# Designing a nanobody against a PadR family transcriptional regulator

The target is a PadR family transcriptional regulator from Methylobacteriaceae.

Target sequence: MADGLFRFIYAPSMGKLKPVYLYRLRLLYAAPRYYAPQSINHYLEKRGLIRRTGRALPARRHEEYEITEAGRSAFDAALAAPD

Starting nanobody, numbered sequentially along the chain: EVQLQASGGGFVQPGGSLRLSCAASGADLDYYTGGWFRQAPGKEREFVSAIVGYGSDRHYYADSVKGRFTISRDNSKNTVYLQMNSLRAEDTATYYCAWRDIRSPSGGYTYWGQGTQVTVSS

Structure prediction before any mutation:
């Protein structure tokens, strides 16, 4: 079995990403966005689905995030999957 | 109202080819994932293939059809196609197309066409 397929079967993304994560990915699919620190972005970043661009809003401690190719692939796979 | 019309089914010998079409009215294909499903008598409906919209054009296939079936779309005709080559008896089923709104990512396939019969026999 390919490692990628096994990893997806093992990880929550192989079952389904919960709606809150899918909606965040949809937003970042459209454009990079600034966020204060928050668990939704931490979760997605740890999985490599989004990343920080290096841009920030200094006064507000906001950092800009963008979707990765892995994030696009995970979103698209979720939208292709049968229910 | 979104309506899907699947066509292109028929009778074919093993090893033959068919091309299914799924034309939509009332919707813009760019905002939908187009999917193909099939159901043989006495079996559960199974996923066959999907193509994601919105600039992605990623394709997905069930393992049983990889290398033999090709999904595609033509946005100008608002149509999704399934080219089926090297057909086998086990591909005999009613084939259904379905569309899923990518703007509501927690939803499922909500628009379904009537089936088109594919029969592969000697």
């Amino acid at each position: 079995m390919a490692d990628g397929l096994f990893r997806f079967i093992y990880a929550p993304s192989m079952g389904k990403l919960k709606p809150v994560y899918l909606y965040r990915l949809r937003l970042l699919y459209a454009a990079p966005r600034y966020y204060a620190p928050q668990s939704i972005n931490h979760y997605l970043e740890k999985r490599g689905l989004i990343r920080r661009t290096g841009r920030a809003l200094p006064a507000r401690r906001h950092e800009e995030y963008e979707i990765t190719e892995a994030g696009r692939s995970a979103f698209d796979a979720a939208l292709a999957a049968p229910d | 109202e979104v309506q899907l019309q699947a066509s292109g089914g028929g009778f074919v010998q093993p090893g033959g080819s068919l091309r299914l079409s799924c034309a939509a009215s009332g919707a813009d294909l760019d905002y939908y994932t187009g999917g193909w499903f099939r159901q043989a008598p006495g079996k559960e409906r199974e996923f066959v293939s999907a193509i994601v919209g919105y600039g992605s054009d990623r394709h997905y296939y069930a393992d049983s059809v990889k290398g033999r079936f090709t999904i595609s779309r033509d946005n100008s005709k608002n149509t999704v196609y399934l080219q089926m080559n090297s057909l086998r008896a086990e591909d005999t089923a009613t084939y259904y197309c379905a569309w899923r709104d990518i703007r509501s990512p927690s939803g499922g396939y909500t628009y379904w066409g009537q089936g088109t019969q594919v029969t592969v026999s000697s």

Every structure and every effect on binding described here is a computer prediction, not a measurement.

## Lysine in place of Gly55

Carrying lysine in place of Gly55, the nanobody is probably a stronger binder than the starting design. Glycine at this CDR2 position has no lasting contact with the target. Lysine lies against the target's Tyr29 and hydrogen-bonds to its Ala30 backbone, plausibly because it combines a long hydrocarbon stem with a polar tip. The binder's Thr33 also gains a hydrogen bond to the target's Leu79 backbone. This mutant becomes the parent for further replacements.

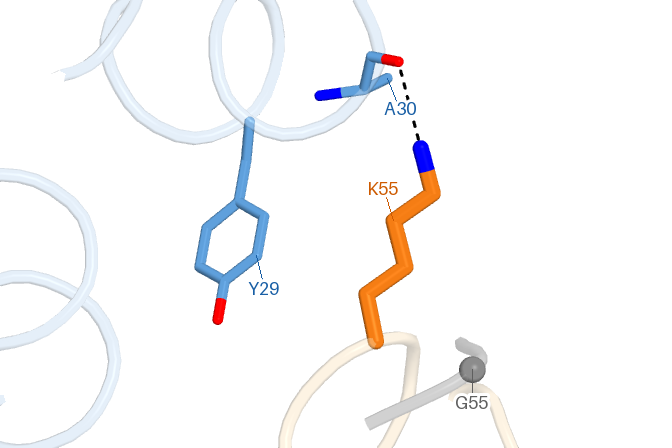
Lysine in place of Gly55 beside target Tyr29 and Ala30, with the old residue gray, the new one orange and the target blue. In every panel, a dashed line is a polar contact in that particular model; the discussion ignores those that don't recur across predictions.

## Phenylalanine in place of Tyr109

If phenylalanine is introduced in place of Tyr109, the predicted verdict is severe impairment. The parent's CDR3 tyrosine hydrogen-bonds to the backbone of target Ala80, whereas the mutant yields no reliable bound structure. Only a hydroxyl is removed, which suggests that this bond is an important anchor. Tyrosine stays.

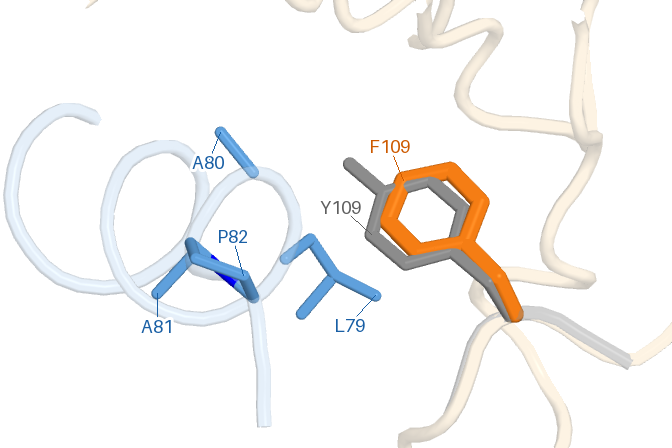
Phenylalanine in place of Tyr109, laid onto the parent's pose near target Leu79 to Pro82.

## Glutamate in place of Ser56, lysine in place of Ser106

Predicted affinity with glutamate in place of Ser56 and lysine in place of Ser106 is greatly reduced. In the parent, Ser56 hydrogen-bonds to target Asp76, while Ser106 touches target Pro19 and bonds to Tyr23. The mutant cannot be placed with confidence. Glutamate may repel Asp76, but the two replacements cannot be judged separately, and both are dropped.

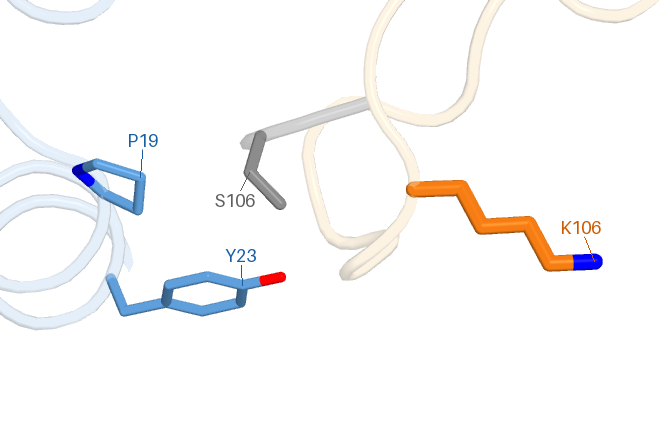
Lysine in place of Ser106, laid onto the parent's pose near target Pro19 and Tyr23.

## Valine in place of Ala50

Once valine is in place of Ala50, affinity is expected to be much lower. This CDR2 alanine rests against target Ala80, and with valine no dependable complex emerges. Two alanines can approach very closely, so a branched side chain probably lacks room. The parent stands.

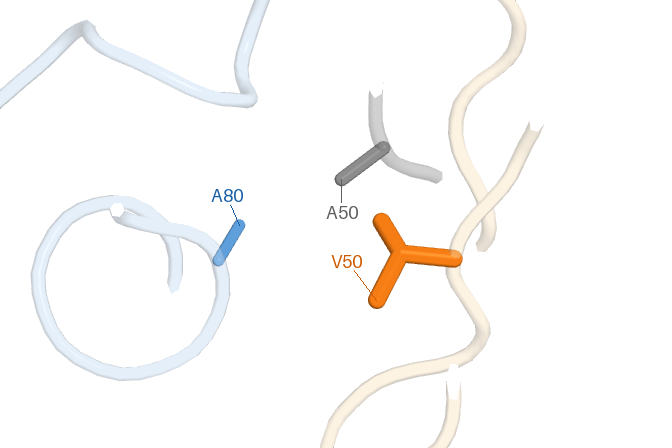
Valine in place of Ala50, with target Ala80.

## Proline in place of Lys55

With proline in place of Lys55, the nanobody is probably a far weaker binder. Lysine reaches target Tyr29 and Ala30, while the proline mutant has no trustworthy pose. Glycine bound in the model without those contacts, so proline's rigid backbone may also distort CDR2. Lysine is retained.

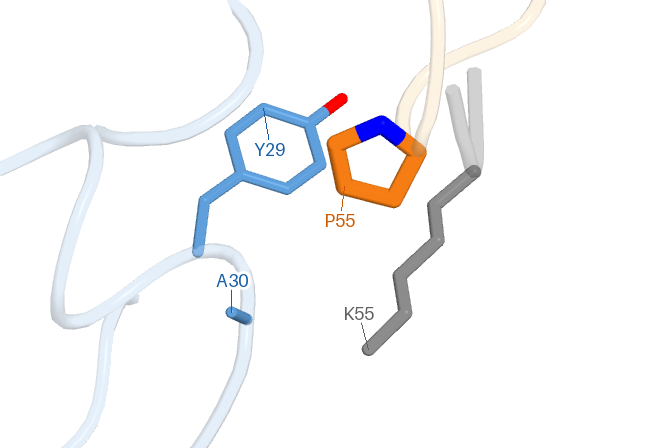
Proline in place of Lys55, with target Tyr29 and Ala30.

## Histidine in place of Arg58

Introducing histidine in place of Arg58 is predicted to impair binding badly. This CDR2 arginine forms salt bridges with target Glu69 and Asp76 and leans on Ser73. The mutant finds no convincing binding mode. Histidine is shorter and mostly neutral, so it probably cannot span the two acids. Arginine stays.

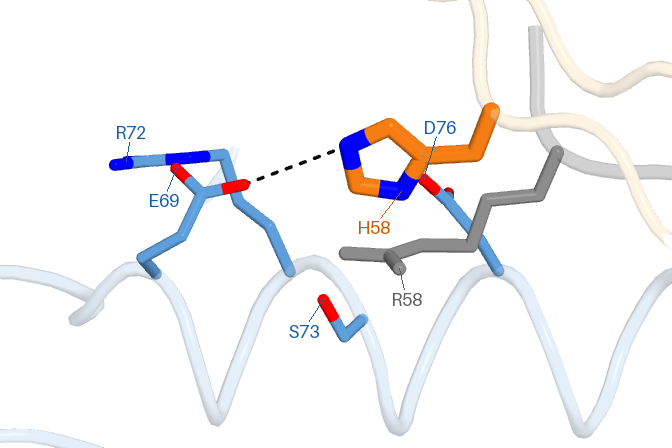
Histidine in place of Arg58, with target Glu69, Arg72, Ser73 and Asp76.

## Replacements at Lys55, Arg58, Arg103 and Ser104

This mutant has isoleucine in place of Lys55, histidine in place of Arg58, glutamine in place of Arg103 and isoleucine in place of Ser104. Its computed affinity is sharply reduced, and its pose is uncertain. Besides the CDR2 contacts just described, the parent has Arg103 bonding through its backbone to target Arg26, and Ser104 grazing target Tyr23. Histidine alone already gave a large predicted loss, so we learn little about the other three. None is kept.

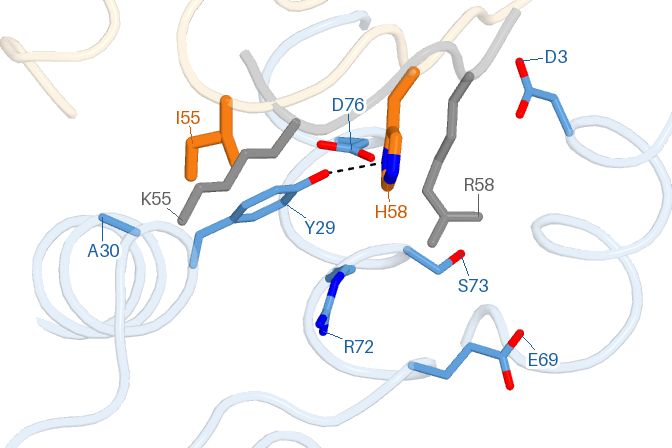
Histidine in place of Arg58 and isoleucine in place of Lys55, with target residues including Tyr29, Ala30, Glu69 and Asp76.

## Valine in place of Thr33, threonine in place of Ile102

With valine in place of Thr33 and threonine in place of Ile102, affinity is expected to be much higher. In CDR1, valine gives up threonine's backbone bond to target Leu79 but still sits against that leucine. In CDR3, isoleucine touched only Leu79. Threonine keeps that contact, adds target Phe75, and hydrogen-bonds to target Arg26 through both side chain and backbone, while the binder's Arg103 loses its bond there.

Threonine's methyl and hydroxyl seem suited to a spot where hydrophobic residues meet an arginine, although neither replacement is tested alone. Both pass into the new parent.

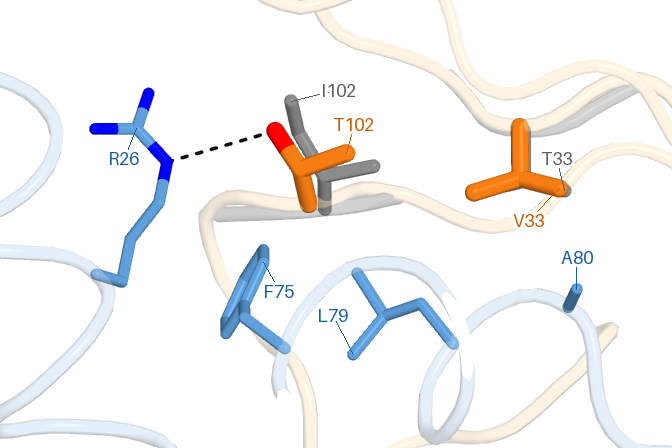
Threonine in place of Ile102 and valine in place of Thr33, with target Arg26, Phe75, Leu79 and Ala80.

## Glutamine in place of Val52

Carrying glutamine in place of Val52, the nanobody probably binds far more weakly. The CDR2 valine fits against Asp76 on a target helix, and the mutant gives no credible complex. A longer, polar side chain may crowd this spot. Valine remains.

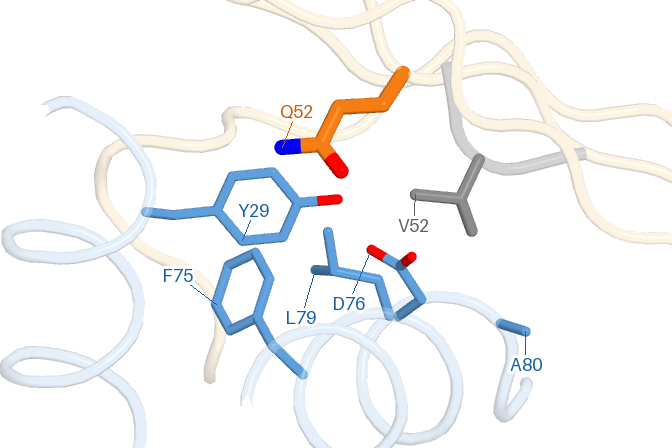
Glutamine in place of Val52, with target Tyr29, Phe75, Asp76, Leu79 and Ala80.

## Replacements at Arg58, Pro105, Ser106 and Tyr109

Here we have tyrosine in place of Arg58, valine in place of Pro105, glutamate in place of Ser106 and lysine in place of Tyr109. The predicted verdict is severe impairment, with no reliable pose. In the parent, Pro105 nestles among target Leu22, Tyr23, Phe75 and Leu79. That fit, the Arg58 salt bridges and the hydrogen bonds of Ser106 and Tyr109 are all at stake together, so no single cause can be assigned. The parent is kept.

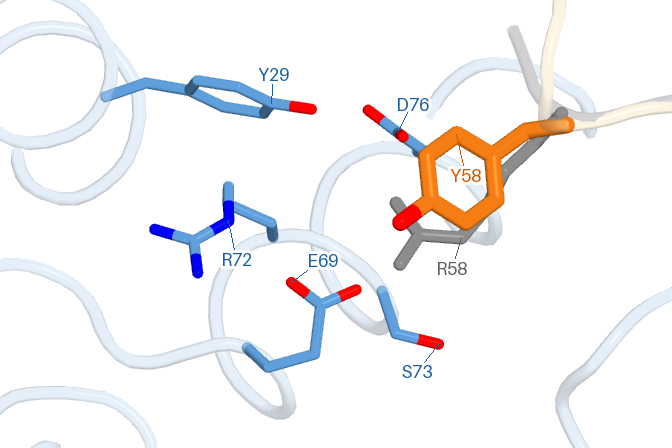
Tyrosine in place of Arg58, laid onto the parent's pose near target Glu69, Ser73 and Asp76.

## Valine in place of Arg58, leucine in place of Tyr109

Modelled affinity with valine in place of Arg58 and leucine in place of Tyr109 is greatly reduced. No well-defined complex results. These hydrocarbon side chains can neither pair with target Glu69 and Asp76 nor hydrogen-bond to Ala80, and either loss might be enough. Both are discarded.

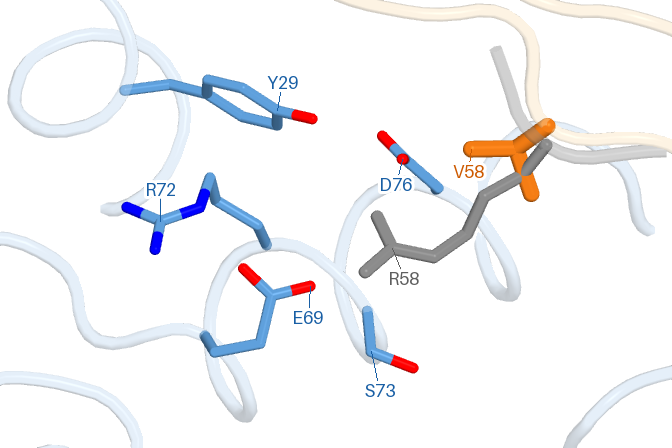
Valine in place of Arg58, laid onto the parent's pose near target Glu69, Ser73 and Asp76.

## Serine in place of Arg58, tyrosine in place of Pro105

Once serine is in place of Arg58 and tyrosine in place of Pro105, affinity is expected to be much lower. Serine hydrogen-bonds to target Asp76, but the salt bridges disappear. Tyrosine gains target Pro19 and Arg26, hydrogen-bonding to the latter, yet loses Leu79. Nearby, the binder's Arg100 lets go of target Ala81, and its Thr102 leaves Phe75. The new contacts apparently do not make up for the lost ones, and the parent stands.

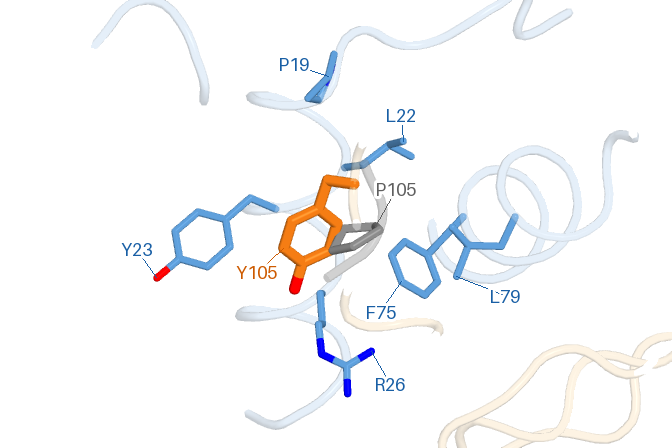
Tyrosine in place of Pro105, with target Pro19, Leu22, Tyr23, Arg26, Phe75 and Leu79.

## Glycine in place of Ser106

With glycine in place of Ser106, the nanobody is probably a stronger binder. Serine touches target Pro19 and Tyr23 and hydrogen-bonds to the tyrosine, whereas glycine only brushes Pro19. The contacts do not explain the gain, though glycine may ease the CDR3 turn after Pro105. This mutant becomes the parent.

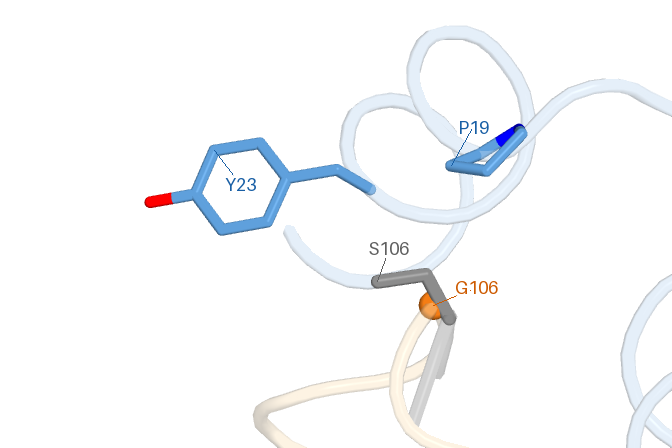
Glycine in place of Ser106, with target Pro19 and Tyr23.

## Arginine in place of Lys55, isoleucine in place of Thr102

Putting arginine in place of Lys55 and isoleucine in place of Thr102 is predicted to impair binding heavily. Arginine hydrogen-bonds to target Tyr29 instead of Ala30. Isoleucine keeps target Leu79 but loses Phe75 and the bonds to Arg26. The pose shifts, and the binder's Tyr54 trades target Arg26 and Ala30 for a bond to Asp76. This fits a role for threonine in holding Arg26, without isolating it. Neither replacement is kept.

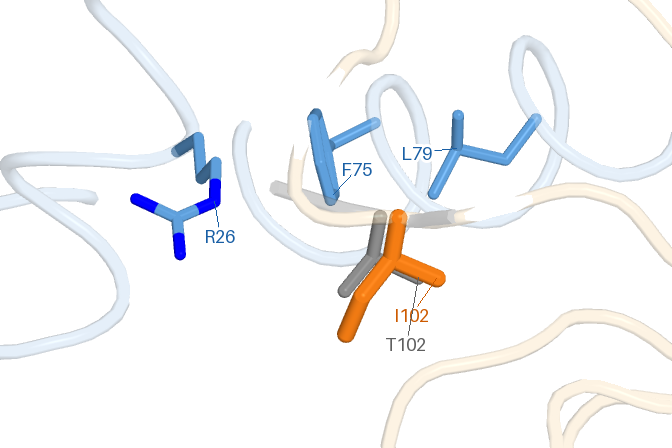
Isoleucine in place of Thr102, with target Arg26, Phe75 and Leu79.

## Replacements at Leu29, Gly34, Tyr54 and Gly107

This mutant has phenylalanine in place of Leu29, alanine in place of Gly34, phenylalanine in place of Tyr54 and asparagine in place of Gly107. Its predicted affinity is improved. Only position 54, in CDR2, steadily touches the target: its ring still lies against Arg26, Tyr29 and Ala30, but its hydrogen bond to Arg26 is gone. The contacts offer no clear reason for the gain, and the other replacements may act through loop shape. All four are carried forward.

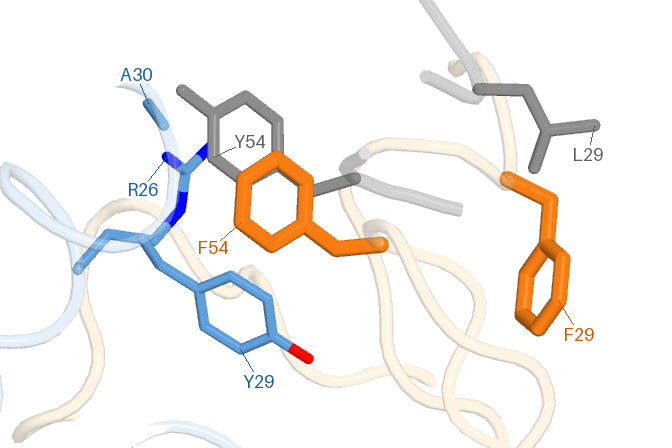
Phenylalanine in place of binder Tyr54 and Leu29, with target Arg26, Tyr29 and Ala30.

## Replacements at Val52, Lys55, Arg100 and Thr102

With isoleucine in place of Val52, serine in place of Lys55, alanine in place of Arg100 and isoleucine in place of Thr102, affinity is expected to be much lower. The pose is unreliable. The parent's Arg100, in CDR3, hydrogen-bonds to the backbone of target Ala78, Leu79 and Ala81, which an alanine side chain cannot do. Contacts with target Asp76, Tyr29 and Arg26 are also at risk, so the cause is unresolved. The parent stands.

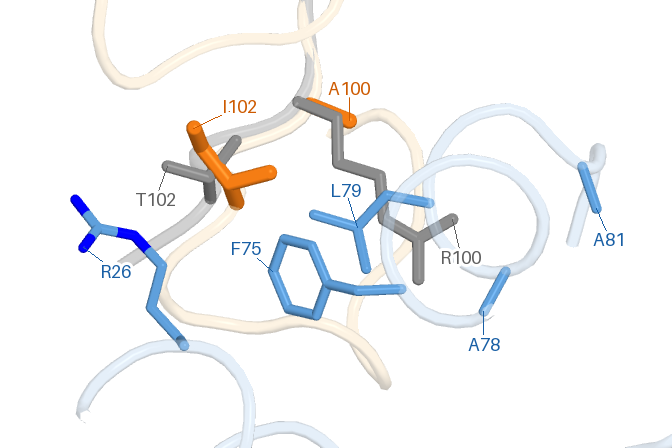
Isoleucine in place of Thr102 and alanine in place of Arg100, laid onto the parent's pose near target Arg26, Phe75, Ala78, Leu79 and Ala81.

## The resulting design

The best design carries Phe29, Val33, Ala34, Phe54, Lys55, Thr102, Gly106 and Asn107. It has a confidently modelled interface and is predicted to bind far better than the starting nanobody.

Final sequence: EVQLQASGGGFVQPGGSLRLSCAASGADFDYYVAGWFRQAPGKEREFVSAIVGFKSDRHYYADSVKGRFTISRDNSKNTVYLQMNSLRAEDTATYYCAWRDTRSPGNGYTYWGQGTQVTVSS

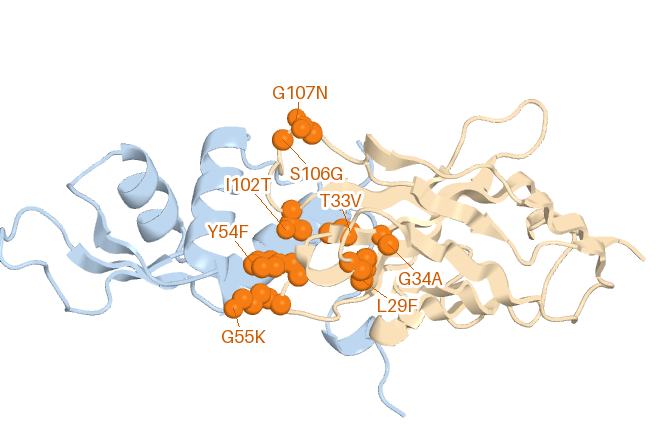
The final complex, with the target pale blue, the binder pale orange and the changed side chains as orange spheres.

## What the target wants from a binder

The predictions favor a close fit along the target helix running from Glu69 to Ala80. Its acidic residues are met by the binder's long, positive Arg58 and small, polar Ser56. Compact Ala50 and Val52 sit against the helix, while Tyr60, Arg100 and Tyr109 hydrogen-bond to the backbone around its end. Framework Phe37 and Phe47 cover target Pro82, though they and Tyr60 are never varied.

On the neighbouring surface, the favored designs put Val33 and Pro105 against target Leu79, and the small, hydroxyl-bearing Thr102 between that hydrophobic patch and target Arg26. An aromatic ring at binder position 54 and lysine at 55 cover target Tyr29, and glycine is preferred to serine at 106.

The predictions argue against enlarging positions 50 or 52, putting proline at 55, removing the Tyr109 hydroxyl or replacing Arg58. Hydrogen bonds need judging individually: those from the side chains of Thr33, Tyr54 and Ser106 all disappear in mutants predicted to bind better.